# Fitting a nanobody to a charged surface of a thioesterase superfamily protein

How does a binder grip a surface where small nonpolar patches lie among acidic and basic side chains? It must cover the patches without stranding a charge away from water or pressing like charges together. That was the problem posed by this site, formed of strands, helix and loops on a thioesterase superfamily protein from Alphaproteobacteria.

Target sequence, possibly one domain of the protein: MTLDEANEVLRERFAPWIQDLRLAIEAIHDGRVRMRLPNSPHIARTGGMICGQALMATADTAMVFAVASRFGGFREMATVTQNTSFLRAARAGDLIAEIRILKAGRTLVFGEATMTVEGEDEPAAHATMTYAIAPAKA

Starting nanobody (VHH) sequence: QVQLVESGGGLVQPGGSLRLSCVDSRSILKEYDTNWYRQAPGKERELVAALMVNGDPYYADSVKGRFTISRDNAKNTVYLQMRDLKPEDTAVYYCNLYNIDRFKRLPWGQGTQVTVSS

All structures and binding outcomes described here were computed, and none was measured. Residues are numbered sequentially along each chain, not by an antibody scheme, and CDR1 to CDR3 are the nanobody's variable loops. Every change was made in the binder, and each variant was built from and compared with the running best, initially the starting design.

## 1. p.Tyr58Leu

Binder Tyr58, in CDR2, rested against the target's helical residues Leu3 and Asp4. Adding p.Tyr58Leu was predicted to make binding much weaker, and the change was dropped. The variant had no reliable placement on the target, so its contacts were unknown. Leucine may have been a poor substitute for a flat ring with a polar tip.

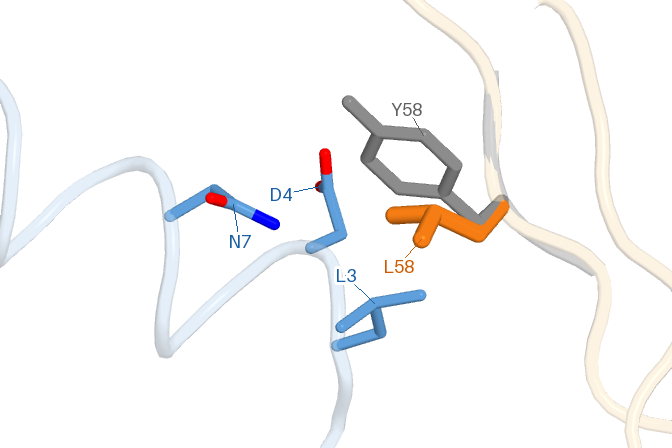
Binder p.Tyr58Leu overlaid on the earlier pose, with the old side chain gray, the new one orange and target Leu3, Asp4 and Asn7 blue. Each close-up shows one of several predicted models, with close polar atoms joined by dashes; some don't hold up in repeat predictions, and the text doesn't count them.

## 2. p.Asp56Ile + p.Tyr98Leu

Binder Asp56, in CDR2, had no steady partner, while Tyr98, in CDR3, lay against target Ala27 and Arg34 and hydrogen-bonded to target Glu98. In the model, the pair strongly disfavored complex formation and was discarded. No dependable pose emerged. Leucine cannot supply that hydrogen bond, a plausible cost, though neither change was isolated.

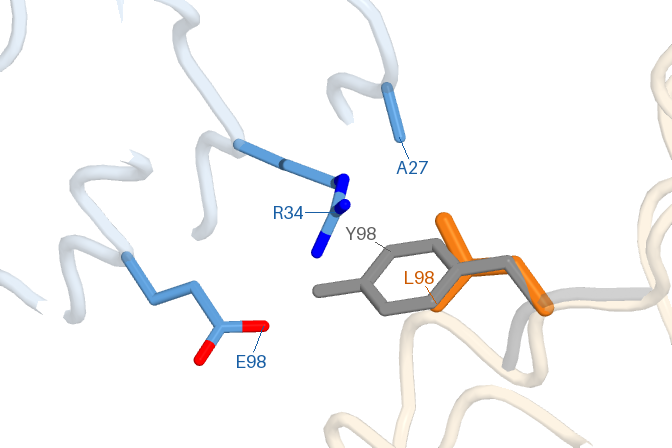
Binder p.Tyr98Leu overlaid near target Ala27, Arg34 and Glu98.

## 3. p.Asp33Glu + p.Tyr58Phe

Binder Asp33, in CDR1, only grazed target Ala27, and Tyr58 met target Leu3 and Asp4. Introducing both changes sharply decreased predicted affinity, so neither was kept. The new contacts were uncertain, and either the longer acid or the missing hydroxyl could have been responsible.

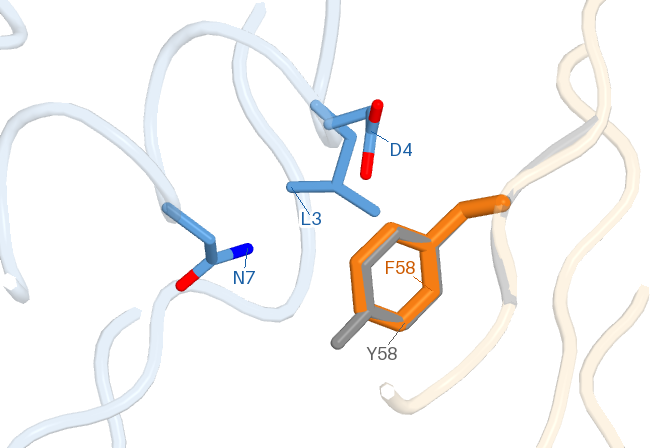
Binder p.Tyr58Phe overlaid near target Leu3, Asp4 and Asn7.

## 4. p.Tyr98Phe + p.Phe103Tyr

This variant moved a hydroxyl between CDR3 rings. Binder Tyr98 had hydrogen-bonded to target Glu98, and Phe103 had leaned on target Arg32, Glu98 and Arg100. Adding the pair was expected to weaken binding greatly, and the running best stood. The variant could not be placed reliably. It may have missed the hydrogen bond, or found no room for the new hydroxyl.

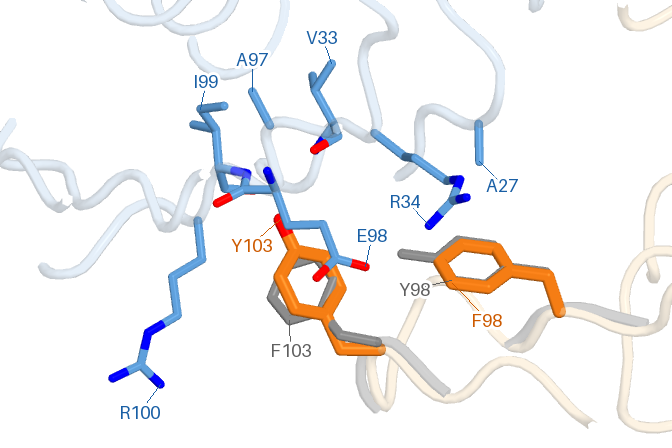
Binder p.Tyr98Phe + p.Phe103Tyr overlaid near target Ala27, Arg34, Glu98 and Arg100.

## 5. p.Met52Leu + p.Tyr58Trp

Binder Met52 and Tyr58, both in CDR2, shared target Leu3, with the tyrosine also reaching target Asp4. Together the changes were computed to disfavor the complex heavily and were set aside. No clear pose resulted. A branched leucine and a larger ring may have fitted the helix poorly.

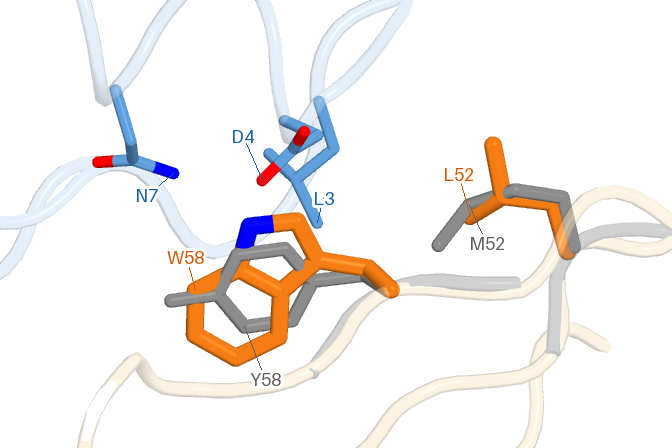
Binder p.Met52Leu + p.Tyr58Trp overlaid near target Leu3, Asp4 and Asn7.

## 6. p.Ile100Leu

Binder Ile100, in CDR3, nestled among the target's strand residues Ala27, Ile28, His29, Arg32 and Val33. Introducing p.Ile100Leu greatly decreased modelled affinity, so isoleucine stayed. Leucine's contacts could not be trusted. The two side chains are isomers that branch at different carbons, which suggests that shape mattered here beyond hydrophobicity.

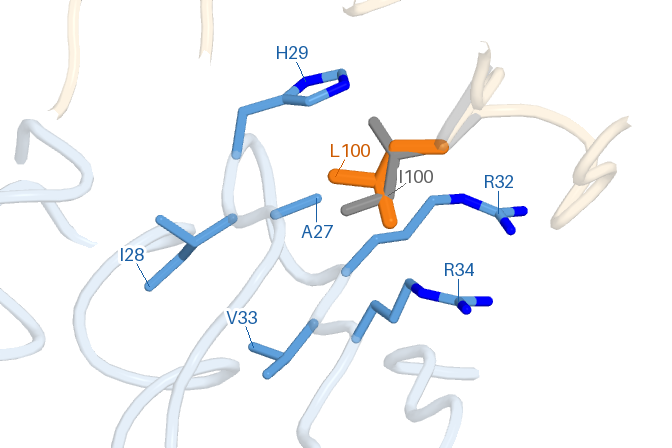
Binder p.Ile100Leu with target Ala27, Ile28, His29, Arg32 and Val33.

## 7. p.Ile100Tyr + p.Asp101Ala

Binder Ile100 sat against the target strands, and its neighbor Asp101 hydrogen-bonded to target His29. Adding these changes was predicted to make binding far weaker, and both were dropped. With no credible pose, crowding by the ring and loss of the hydrogen bond remained possibilities that could not be separated.

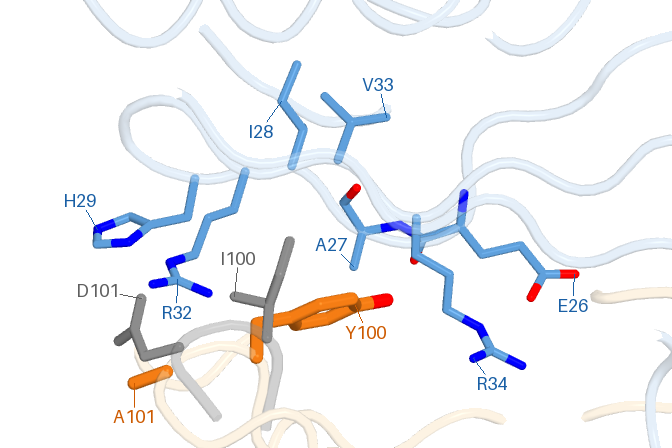
Binder p.Ile100Tyr + p.Asp101Ala overlaid near target Ala27, His29 and Arg32.

## 8. p.Ile100Leu + p.Phe103Val

Binder Ile100 and Phe103 both touched target Arg32, among other strand residues. This pair strongly disfavored the modelled complex and was not retained. Its geometry was unresolved. Because p.Ile100Leu had already been costly alone, the result said little about valine.

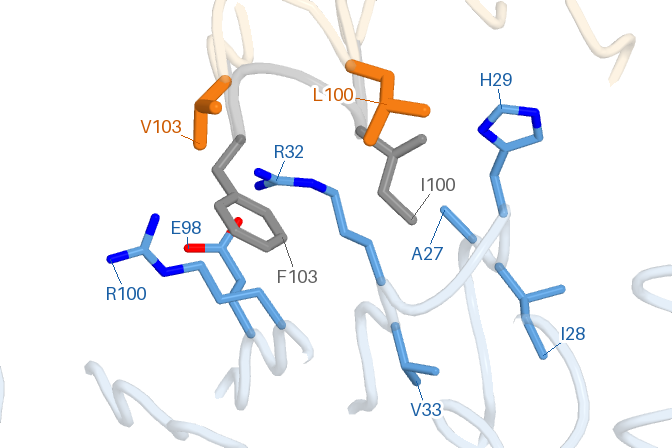
Binder p.Ile100Leu + p.Phe103Val overlaid near target His29, Arg32, Glu98 and Arg100.

## 9. p.Ile100Asp

An acid replaced binder Ile100, whose partners included target Ala27, Ile28 and Arg32. Introducing it decreased computed affinity steeply, leaving the running best unchanged. No convincing pose was found. Even with arginine nearby, aspartate probably sacrificed nonpolar contact and was costly to strip of water.

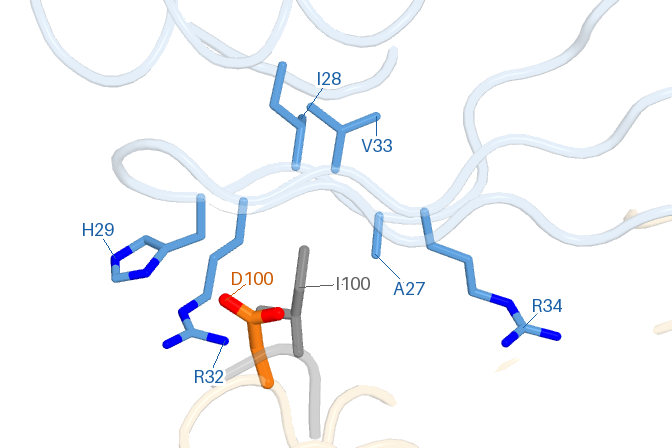
Binder p.Ile100Asp overlaid near target Ala27, Ile28, His29 and Arg32.

## 10. p.Phe103Thr

Binder Phe103 lay across target Arg32, Glu98 and Arg100. Adding p.Phe103Thr was expected to make binding much weaker, and phenylalanine was kept. The new contacts could not be assigned. Long charged side chains have hydrocarbon stems that a ring can cover, and threonine was probably too small to do so.

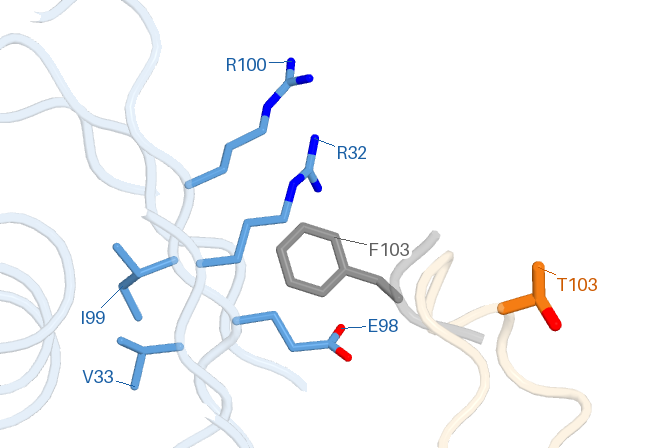
Binder p.Phe103Thr overlaid near target Arg32, Glu98 and Arg100.

## 11. p.Tyr58Phe

This time binder Tyr58, beside target Leu3 and Asp4, lost its hydroxyl with no accompanying change. That was predicted to disfavor complex formation strongly, so tyrosine remained. The variant's position was uncertain. The hydroxyl appeared to matter, but the contacts did not explain why, since it had shown no hydrogen bond to the target.

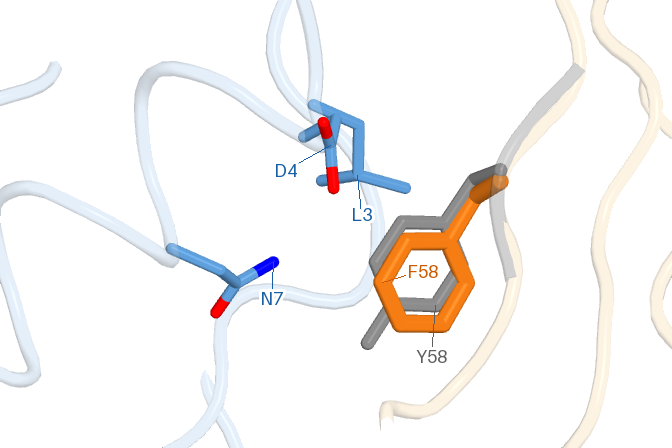
Binder p.Tyr58Phe overlaid beside target Leu3, Asp4 and Asn7.

## 12. p.Tyr59Arg + p.Tyr98His

Binder Tyr59, in CDR2, brushed target Asp4, while Tyr98 engaged target Ala27, Arg34 and Glu98. Introducing the pair greatly decreased predicted affinity, and it was discarded. There was no reliable complex to inspect. Histidine can hydrogen-bond but may have lacked the reach, and the added arginine could also have contributed.

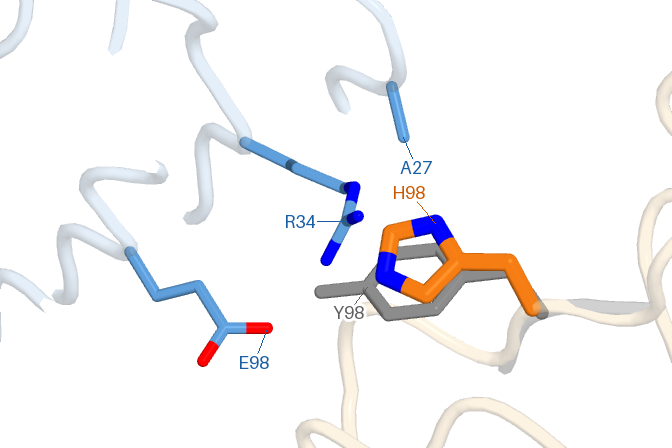
Binder p.Tyr98His overlaid near target Ala27, Arg34 and Glu98.

## 13. p.Asp56Arg + p.Tyr58Phe

Binder Asp56 made no lasting target contact, whereas Tyr58 touched target Leu3 and Asp4. Adding both changes made modelled binding far weaker, so neither went forward. The pose was again doubtful. Reversing the charge at binder position 56 evidently did not compensate for p.Tyr58Phe.

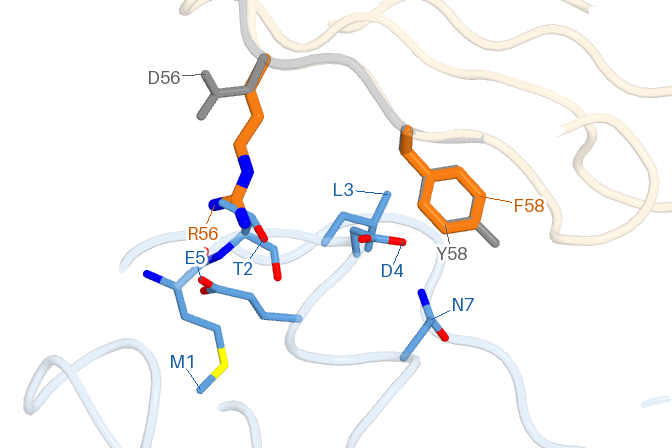
Binder p.Asp56Arg + p.Tyr58Phe overlaid near target Leu3, Asp4, Glu5 and Asn7.

## 14. p.Tyr58Thr + p.Tyr98Val

Small branched residues replaced binder Tyr58, on the target helix, and Tyr98, on the target strands. The combination was computed to disfavor the complex strongly and was dropped. No firm placement emerged, plausibly because ring contacts were removed from two parts of the interface at once.

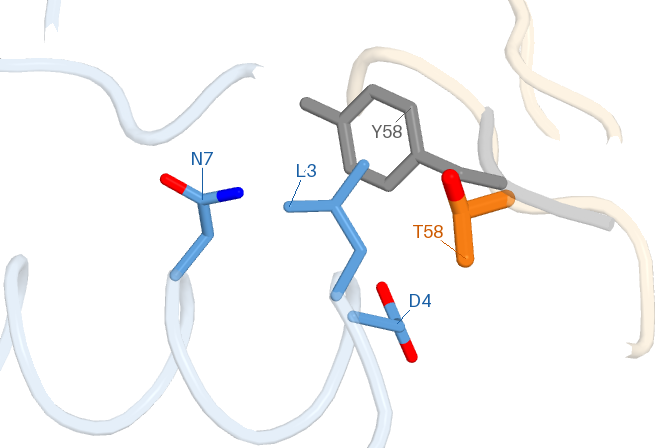
Binder p.Tyr58Thr overlaid near target Leu3, Asp4 and Asn7.

## 15. p.Tyr98Thr

Binder Tyr98, which covered target Ala27 and Arg34 and bonded to target Glu98, was now changed alone. Introducing threonine sharply decreased expected affinity, and the starting design remained the running best. Its contacts were undetermined. Threonine carries its hydroxyl close to the backbone, so it probably replaced neither the reach nor the surface of tyrosine.

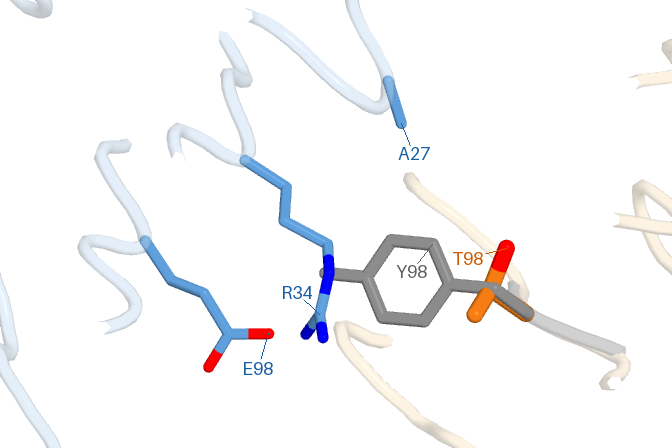
Binder p.Tyr98Thr overlaid near target Ala27, Arg34 and Glu98.

## 16. p.Asp101Glu + p.Arg105Ser

In the binder's CDR3, Asp101 hydrogen-bonded to target His29, and Arg105 sat near another positive charge, target Arg34. Adding the pair was predicted to make binding tighter, and this variant became the running best.

Binder Glu101 kept the bond to target His29 and gained a salt bridge and a backbone hydrogen bond with target Arg32. Binder Ser105 only skimmed target Arg34, while binder Ile100 lost contact with target Val33. Glutamate's extra methylene probably brought its charge within reach of the arginine, and serine likely relieved repulsion. Neither change was tested alone, so the credit could not be divided.

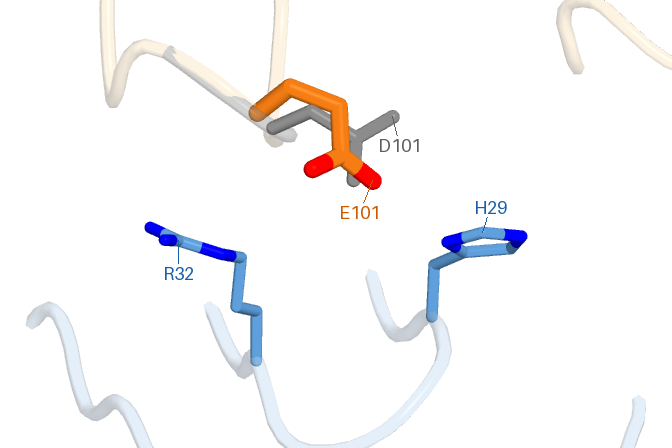
Binder p.Asp101Glu with target His29 and Arg32.

## 17. p.Glu101Tyr

Binder Glu101 held target His29 and Arg32 in the new running best. In the model, p.Glu101Tyr strongly disfavored complex formation, so glutamate stayed. No trustworthy pose was obtained. A neutral ring cannot form the salt bridge, and its bulk may have added to the cost.

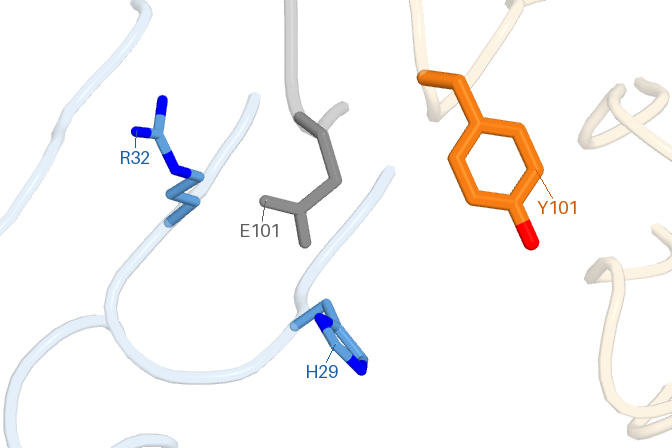
Binder p.Glu101Tyr overlaid near target His29 and Arg32.

## 18. p.Thr34Ser

Binder Thr34, in CDR1, had no persistent contact with the target. Introducing p.Thr34Ser increased predicted affinity, and the change was kept. Serine had no steady partner either, so its contacts did not explain the gain. Removing a methyl group may have let neighboring binder residues settle differently.

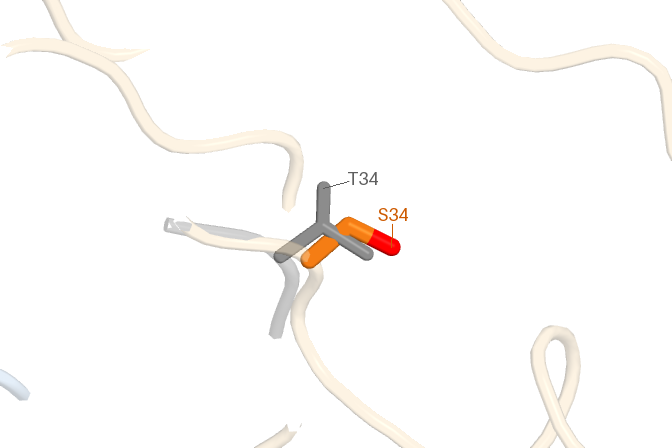
Binder p.Thr34Ser, with no target residue near enough to draw.

## The resulting design

The overall best carried p.Thr34Ser + p.Asp101Glu + p.Arg105Ser and was predicted to bind far better than the starting design.

Final sequence: QVQLVESGGGLVQPGGSLRLSCVDSRSILKEYDSNWYRQAPGKERELVAALMVNGDPYYADSVKGRFTISRDNAKNTVYLQMRDLKPEDTAVYYCNLYNIERFKSLPWGQGTQVTVSS

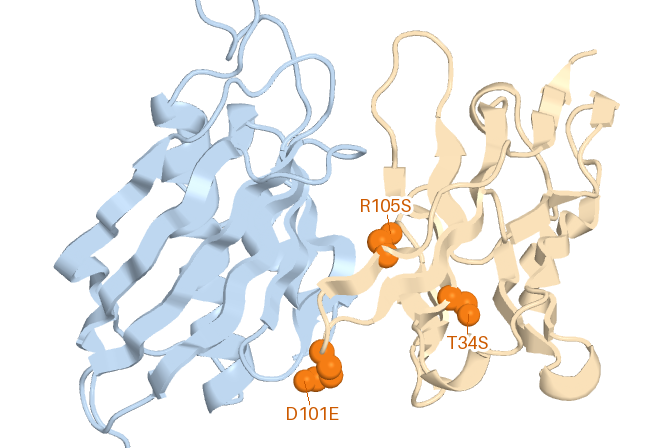
The whole final complex, with the target pale blue, the binder pale orange and the side chains from p.Thr34Ser + p.Asp101Glu + p.Arg105Ser as orange spheres.

In this confidently modelled interface, binder Glu101 retained its salt bridge to target Arg32, although its hydrogen bonds no longer appeared. The framework also took part: binder Tyr37 and Leu47 met target Glu26, and binder Trp108 met target Glu118. Binder Glu44, Asp61 and Lys64 formed salt bridges with target Arg22, Arg11 and Asp4, respectively, though binder Asp61 also lay near the negative charge of target Asp4. None of these framework positions was varied.

## What this target wants from a binder

Against the target strands, the predictions favor a binder with tyrosine at 98 for its ring and hydroxyl, isoleucine at 100 for its shape, and phenylalanine at 103 to cover long charged side chains. Against the helix, they favor tyrosine at binder position 58, hydroxyl included. They also favor binder Glu101 facing target Arg32, in combination with a small, neutral Ser105, and serine at binder position 34 for reasons that remain unclear.

The predictions argue against shrinking the interface rings, putting an acid at binder position 100, giving up the acid at 101 and, more tentatively, placing a positive charge beside target Arg34. Even changes as conservative as p.Tyr58Phe and p.Ile100Leu carried large predicted costs on this surface.